The target is a sulfurtransferase TusA family protein from Desulfobacterales.

Target sequence: MSSNSKLDLTGVISPLCLLKCKSVLTGMKSGHVLEVLLQDSGVVEKLVKIIERSQDQVMESKMEKDLYRICIKKGSKT

Starting nanobody, numbered sequentially along the chain: QVQLVESGGGVVQAGGSLRLSCAASGSNFSGSVAAWYRQAPGNVRRLVAAILPDGDQINYEDSVRGRFTISRDNAENTVSLQMNSLKPEDTAIYYCNVWRYVLSRGEGYDSWGQGTQVTVSS

Nothing here was measured: every structure and every effect on binding is a computed prediction.

The first step mutates the nanobody's alanine 50 to valine, and the mutant looks like a large setback in predicted binding against the starting design, our initial reference. Ala50, in CDR2, only grazes the target's Leu16 and Leu19, and with valine the nanobody cannot be placed reliably. There may be too little room for a side chain that branches so near the backbone. Alanine stays.

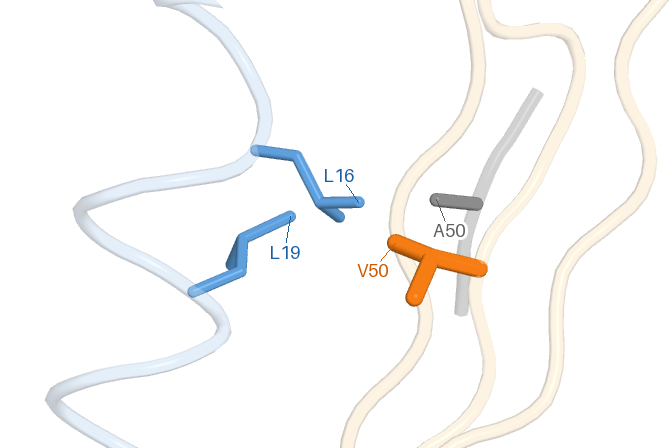
Alanine 50 to valine beside target Leu16 and Leu19, with the old side chain gray, the new one orange and target residues blue. Dashes in these pictures mark polar contacts in a single prediction; the discussion ignores those that don't recur across predictions.

For leucine 52 to glutamate, the predicted outcome against the reference is a loss. In CDR2, Leu52 rests against target Leu19 and Lys22. Glutamate keeps both contacts and adds a salt bridge to Lys22, while the binder's Leu103 gains packing elsewhere. However, the binder's Tyr101 loses its packing and backbone hydrogen bond with target Lys6, which may outweigh those gains. The mutation is dropped.

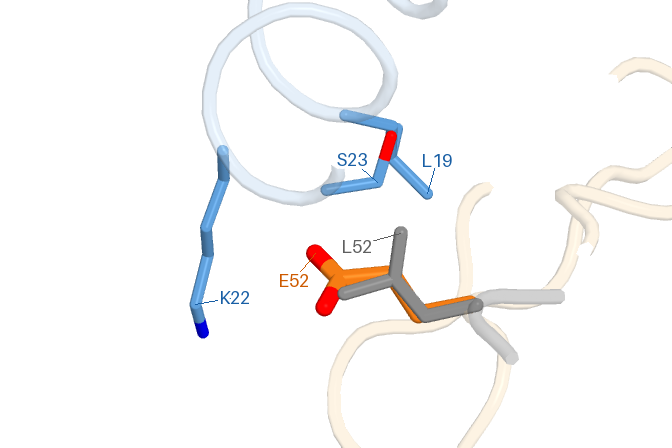
Leucine 52 to glutamate, with target Leu19, Lys22 and Ser23.

Tyrosine 101 to glutamate appears to impair predicted binding severely. This CDR3 tyrosine hydrogen-bonds to the backbone of target Lys6 and lies against Lys6, Leu7 and Val24. With glutamate, no dependable complex emerges, probably because a charged group is a poor substitute for a ring on this largely nonpolar patch. The reference stands.

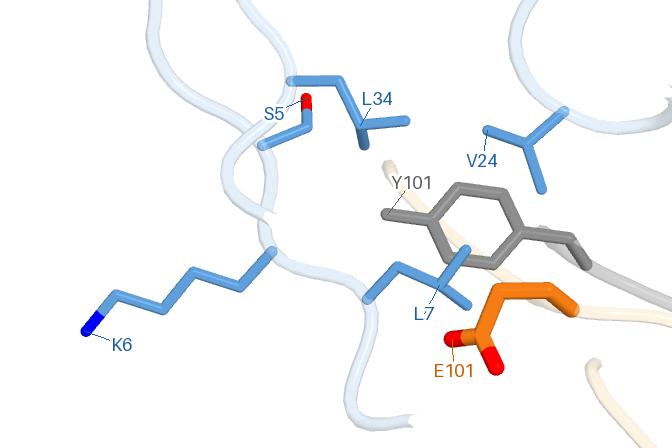
Tyrosine 101 to glutamate, near target Lys6, Leu7 and Val24.

The modeled complex suggests that leucine 52 to serine tightens binding. Serine gives up most of leucine's contact with target Leu19 and Lys22, but CDR1 now takes part: the binder's Gly31 makes a backbone hydrogen bond to target Ser23, and its Val33 meets target Leu19 and Lys20. A smaller residue seems to let the neighboring loop settle onto the helix. This mutant becomes the reference.

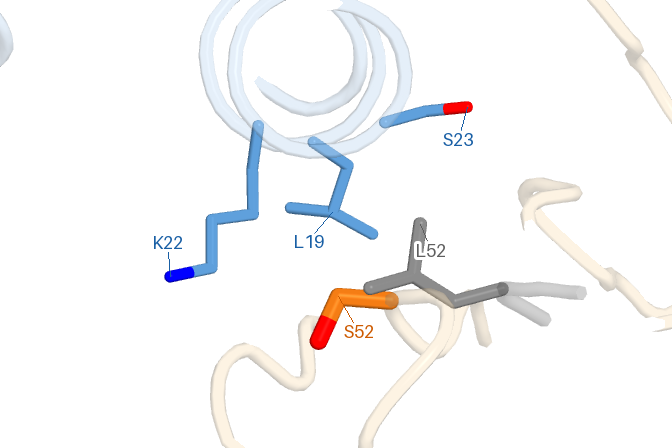
Leucine 52 to serine, with target Leu19, Lys22 and Ser23.

The phenylalanine 29 to isoleucine mutant looks like a wash in the prediction. Neither residue at this CDR1 position keeps in contact with the target. Elsewhere, the binder's Asn59 gains a hydrogen bond to the backbone of target Pro15, and its Trp99 loses contact with target Ser23, to no evident net effect. Phenylalanine is retained.

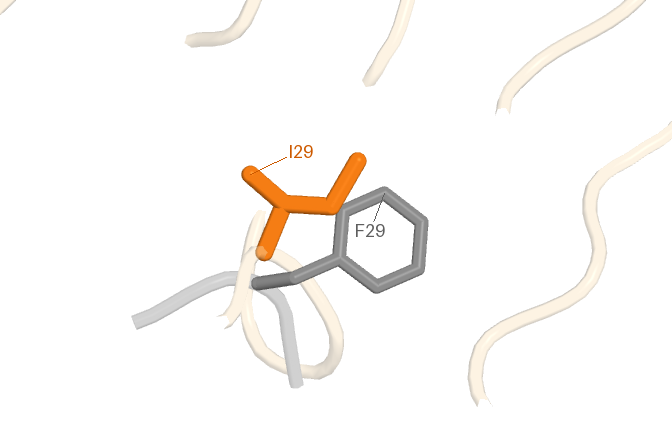
Phenylalanine 29 to isoleucine, with no target residue near enough to draw.

The computed result for aspartate 56 to asparagine is a loss relative to the reference. Asp56, in CDR2, forms a salt bridge with target Lys22, whereas asparagine finds no lasting partner; the binder's Trp99 also slips off target Ser23. Since the two side chains are nearly the same shape, the charge is probably what matters. Aspartate stays.

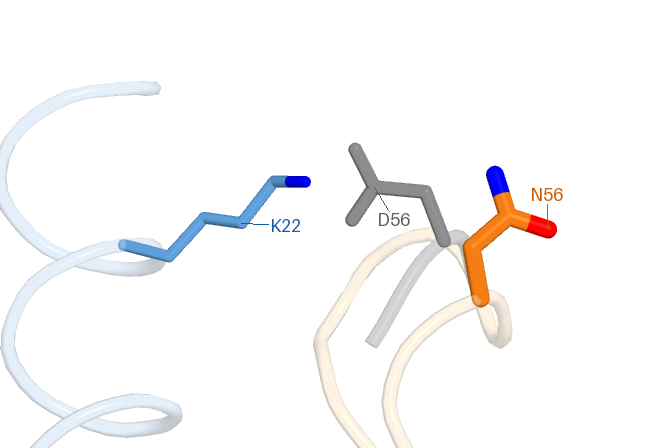
Aspartate 56 to asparagine, beside target Lys22.

Glutamine 57 to valine appears to have little effect on predicted binding. This CDR2 glutamine leans on target Leu19, and valine touches both Leu19 and Lys22. The extra contact from so short a side chain may bury too little surface to count, and the reference is unchanged.

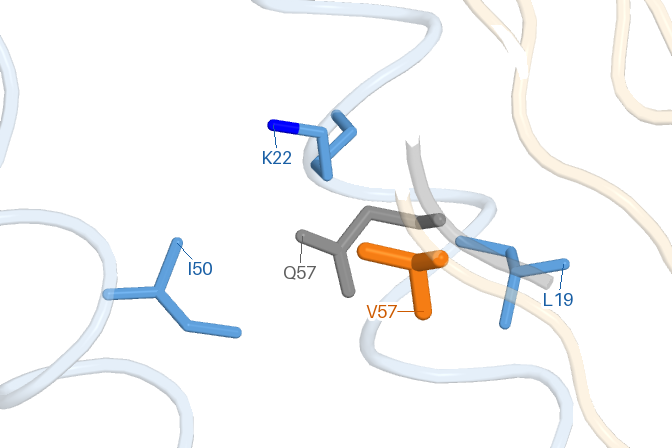
Glutamine 57 to valine, with target Leu19, Lys22 and Ile50.

Modeling suggests that leucine 103 to isoleucine leaves binding about where it was. In CDR3, Leu103 sits against target Met28, and isoleucine reaches Gly27 as well. Rearranging a side chain of the same size and greasiness seems to offer this patch little, so the mutation is not kept.

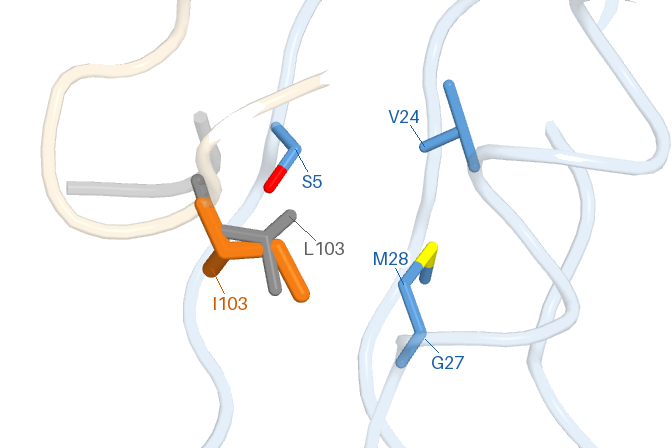
Leucine 103 to isoleucine, with target Ser5, Val24, Gly27 and Met28.

The glutamine 57 to leucine mutant looks like an improvement in predicted binding. Where glutamine meets only target Leu19, leucine nestles among Leu18, Leu19, Lys22 and Ile50. The comparison with valine is instructive: both are nonpolar, but only the longer leucine gets to Leu18 and Ile50, so reach likely explains the gain. Leu57 joins Ser52 in the reference.

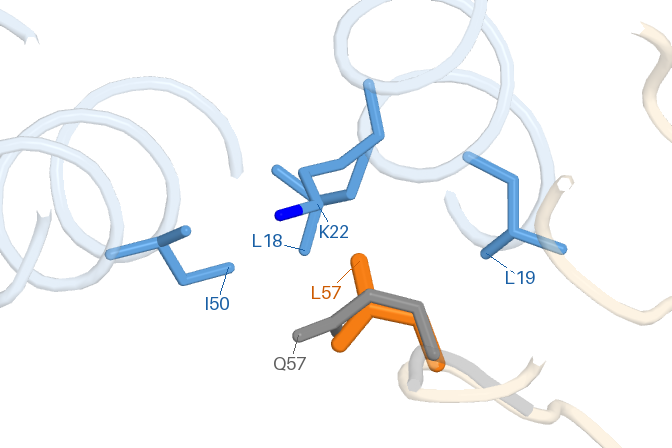
Glutamine 57 to leucine, among target Leu18, Leu19, Lys22 and Ile50.

The next step pairs aspartate 56 to glycine with tryptophan 99 to valine, and the predicted outcome is a heavy loss. In the reference, Asp56 pairs with target Lys22, while Trp99 in CDR3 spreads across target Leu7, Lys20, Ser23 and Val24. The double mutant has no trustworthy placement. Losing the broad ring is plausibly costly, but removing the charge at 56 has already hurt by itself, so the blame cannot be divided. Both mutations are discarded.

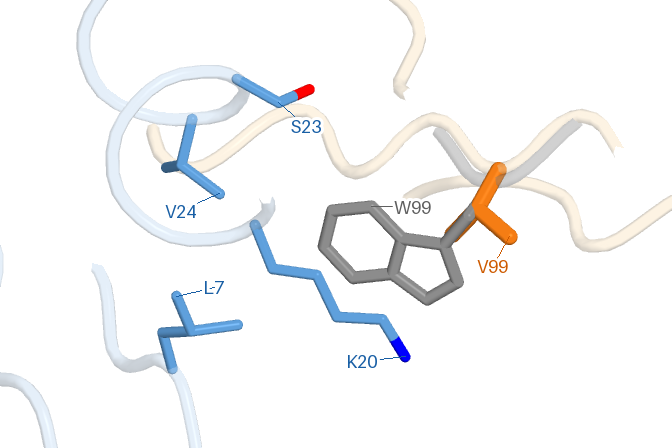
Tryptophan 99 to valine, with the variant overlaid on the earlier design's pose, near target Leu7, Lys20, Ser23 and Val24.

Proline 53 to serine, together with arginine 105 to leucine, appears to make no real difference to modeled binding. In CDR2, serine keeps proline's contact with target Ser23 and adds hydrogen bonds to it, and the binder's Asp54 gains a salt bridge to target Lys22. In exchange, the binder's Gly31 and Trp99 let go of Ser23, so gains and losses may cancel. Position 105 in CDR3 has no persistent contact either way. Neither mutation is carried forward.

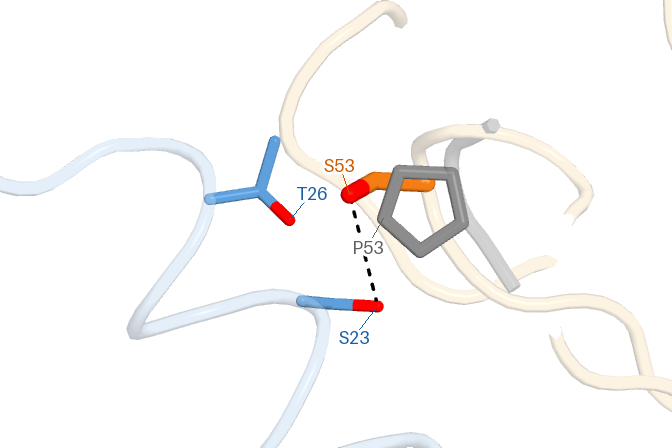
Proline 53 to serine, beside target Ser23 and Thr26.

The modeled complex suggests that arginine 100 to threonine plus leucine 103 to phenylalanine, both in CDR3, tightens binding. In the current reference, Leu103 only skims the target, whereas phenylalanine lies against its Val24, Gly27 and Met28. The binder's Tyr101 stops packing against target Lys6 but keeps the hydrogen bond. The new ring is a tempting explanation, since neither residue at 100 holds a target contact, but threonine could influence the loop's shape and neither mutation is tested alone. Both enter the reference.

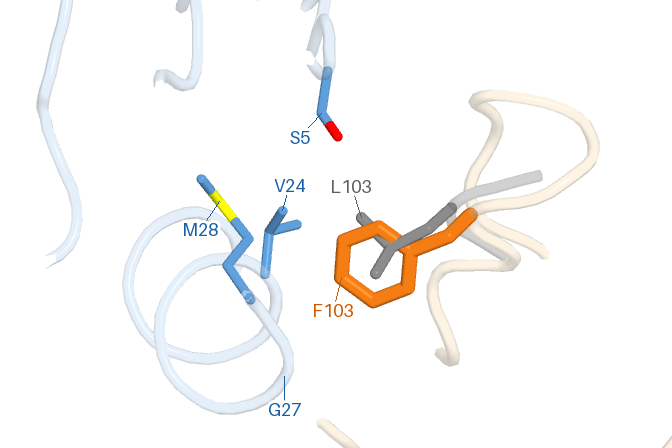
Leucine 103 to phenylalanine, with target Ser5, Val24, Gly27 and Met28.

The tyrosine 101 to arginine mutant looks like a long stride backward in predicted binding. Arginine still touches target Val24 and finds hydrogen bonds to Thr26 and the Ser23 backbone, but it abandons Leu7 and the Lys6 backbone. New polar bonds to the target's helix apparently cannot replace tyrosine's hold on its strand. Tyrosine stays.

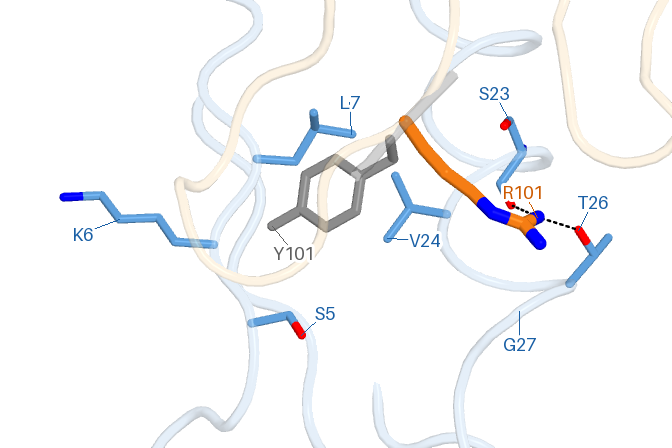
Tyrosine 101 to arginine, with target Lys6, Leu7, Ser23, Val24 and Thr26.

For tyrosine 101 to asparagine combined with phenylalanine 103 to tryptophan, the computed outcome is a large loss. Asn101 hydrogen-bonds to target Ser23 and touches Val24, but the strand contacts disappear again. Trp103, though bigger than phenylalanine, merely brushes target Val24, Gly27 and Met28. Earlier steps make the missing tyrosine a likely cause, although tryptophan may contribute. The pair is dropped.

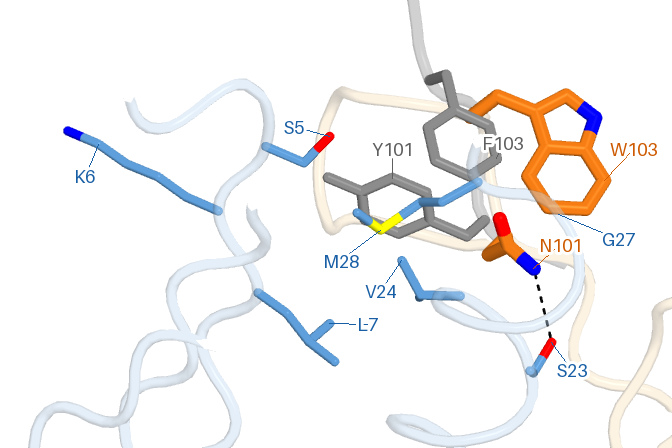
Tyrosine 101 to asparagine and phenylalanine 103 to tryptophan, near target Lys6, Leu7, Ser23, Val24, Gly27 and Met28.

Proline 53 to phenylalanine appears to weaken predicted binding. Phenylalanine preserves proline's contacts with target Ser23 and Thr26 and adds a backbone hydrogen bond to Ser23. The binder's Ser32, Asp54 and Tyr101 also gain contacts, while its Gly31 and Trp99 lose theirs with Ser23. The serine variant shared those losses without a penalty, so the contacts do not readily explain this result. Proline is retained.

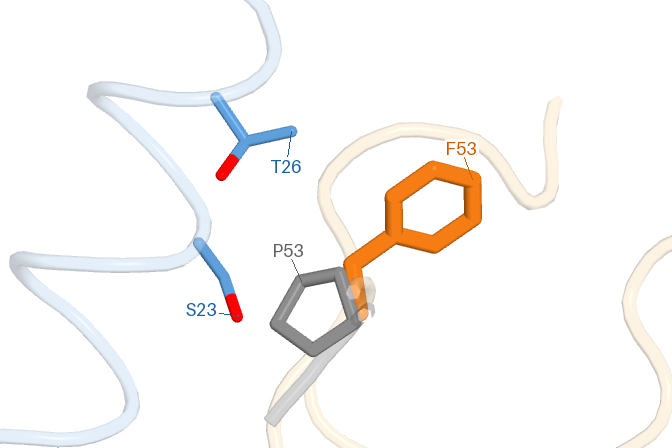
Proline 53 to phenylalanine, beside target Ser23 and Thr26.

Modeling suggests that tyrosine 101 to glutamate, now made in the current reference, greatly loosens binding. This time the nanobody can be placed, but glutamate touches only target Val24, without the Leu7 contact or the hydrogen bond to the Lys6 backbone. The improvements elsewhere do not seem to make tyrosine dispensable, and the reference stands.

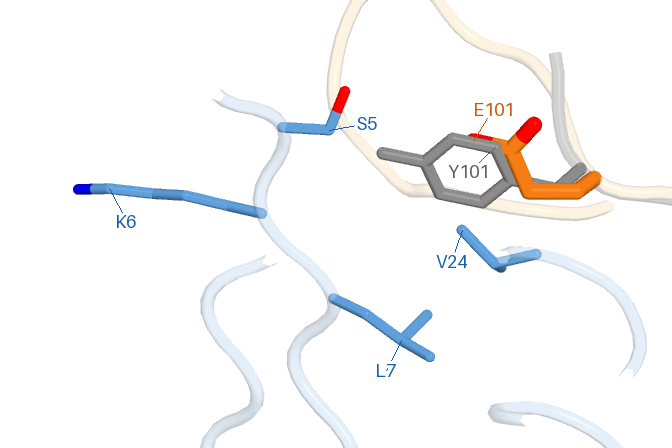
Tyrosine 101 to glutamate, with target Ser5, Lys6, Leu7 and Val24.

The alanine 50 to leucine mutant looks like a setback in the prediction. Leucine presses on target Pro15 and Leu16, where alanine made only glancing contact with the helix, and the binder's Ser52 now meets target Leu19. Yet framework Leu47 loses target Ile13 and Leu16, and the binder's Leu57 loses target Leu18. Extra bulk here seems to pry neighbors away, though less disruptively than valine's branching. Alanine stays.

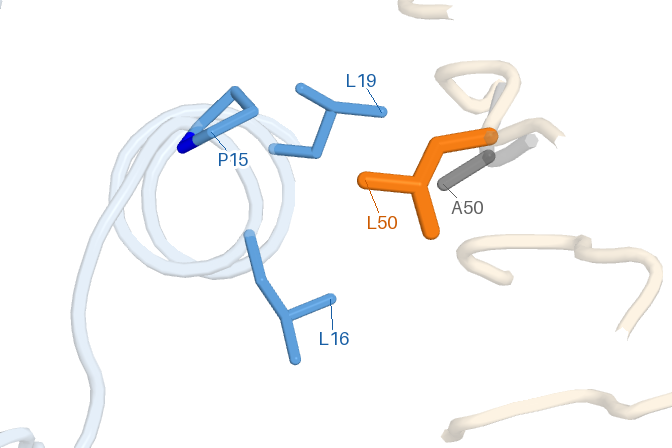
Alanine 50 to leucine, with target Pro15, Leu16 and Leu19.

The best design carries leucine 52 to serine, glutamine 57 to leucine, arginine 100 to threonine and leucine 103 to phenylalanine. It is predicted to bind far better than the start, with a confidently modeled interface.

Final sequence: QVQLVESGGGVVQAGGSLRLSCAASGSNFSGSVAAWYRQAPGNVRRLVAAISPDGDLINYEDSVRGRFTISRDNAENTVSLQMNSLKPEDTAIYYCNVWTYVFSRGEGYDSWGQGTQVTVSS

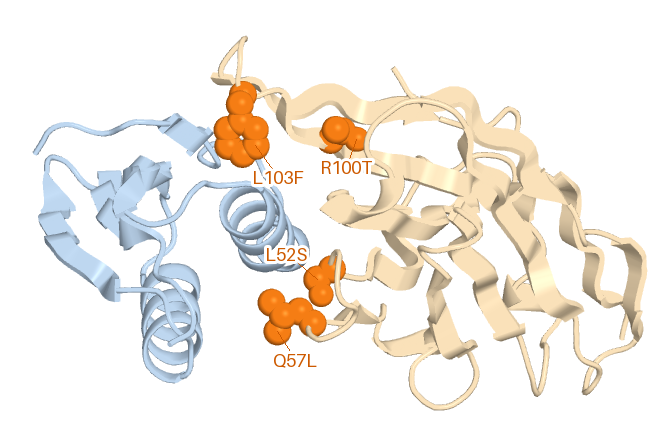
The whole final complex, with the target pale blue, the binder pale orange and side chains that differ from the start as orange spheres.

Against this target, the predictions favor aromatic CDR3 residues gathered around target Val24. Tyr101 has the clearest support, spanning from that helix residue to target Leu7 and the Lys6 backbone. Trp99 covers the adjoining surface and Phe103 extends to target Gly27 and Met28, although the evidence for both comes from paired mutations.

In CDR2, they favor a negative charge at 56 for target Lys22, and a nonpolar side chain at 57 long enough to reach target Leu18 and Ile50. Proline suffices at 53. Small residues do best at 50 and 52, apparently letting the binder's Leu47, Gly31 and Val33 lie against the target.

The predictions argue against replacing Tyr101 with a charged or small polar residue, neutralizing Asp56, placing glutamate at 52, or adding bulk at 50 or 53. A new hydrogen bond or salt bridge should always be weighed against the contacts it displaces.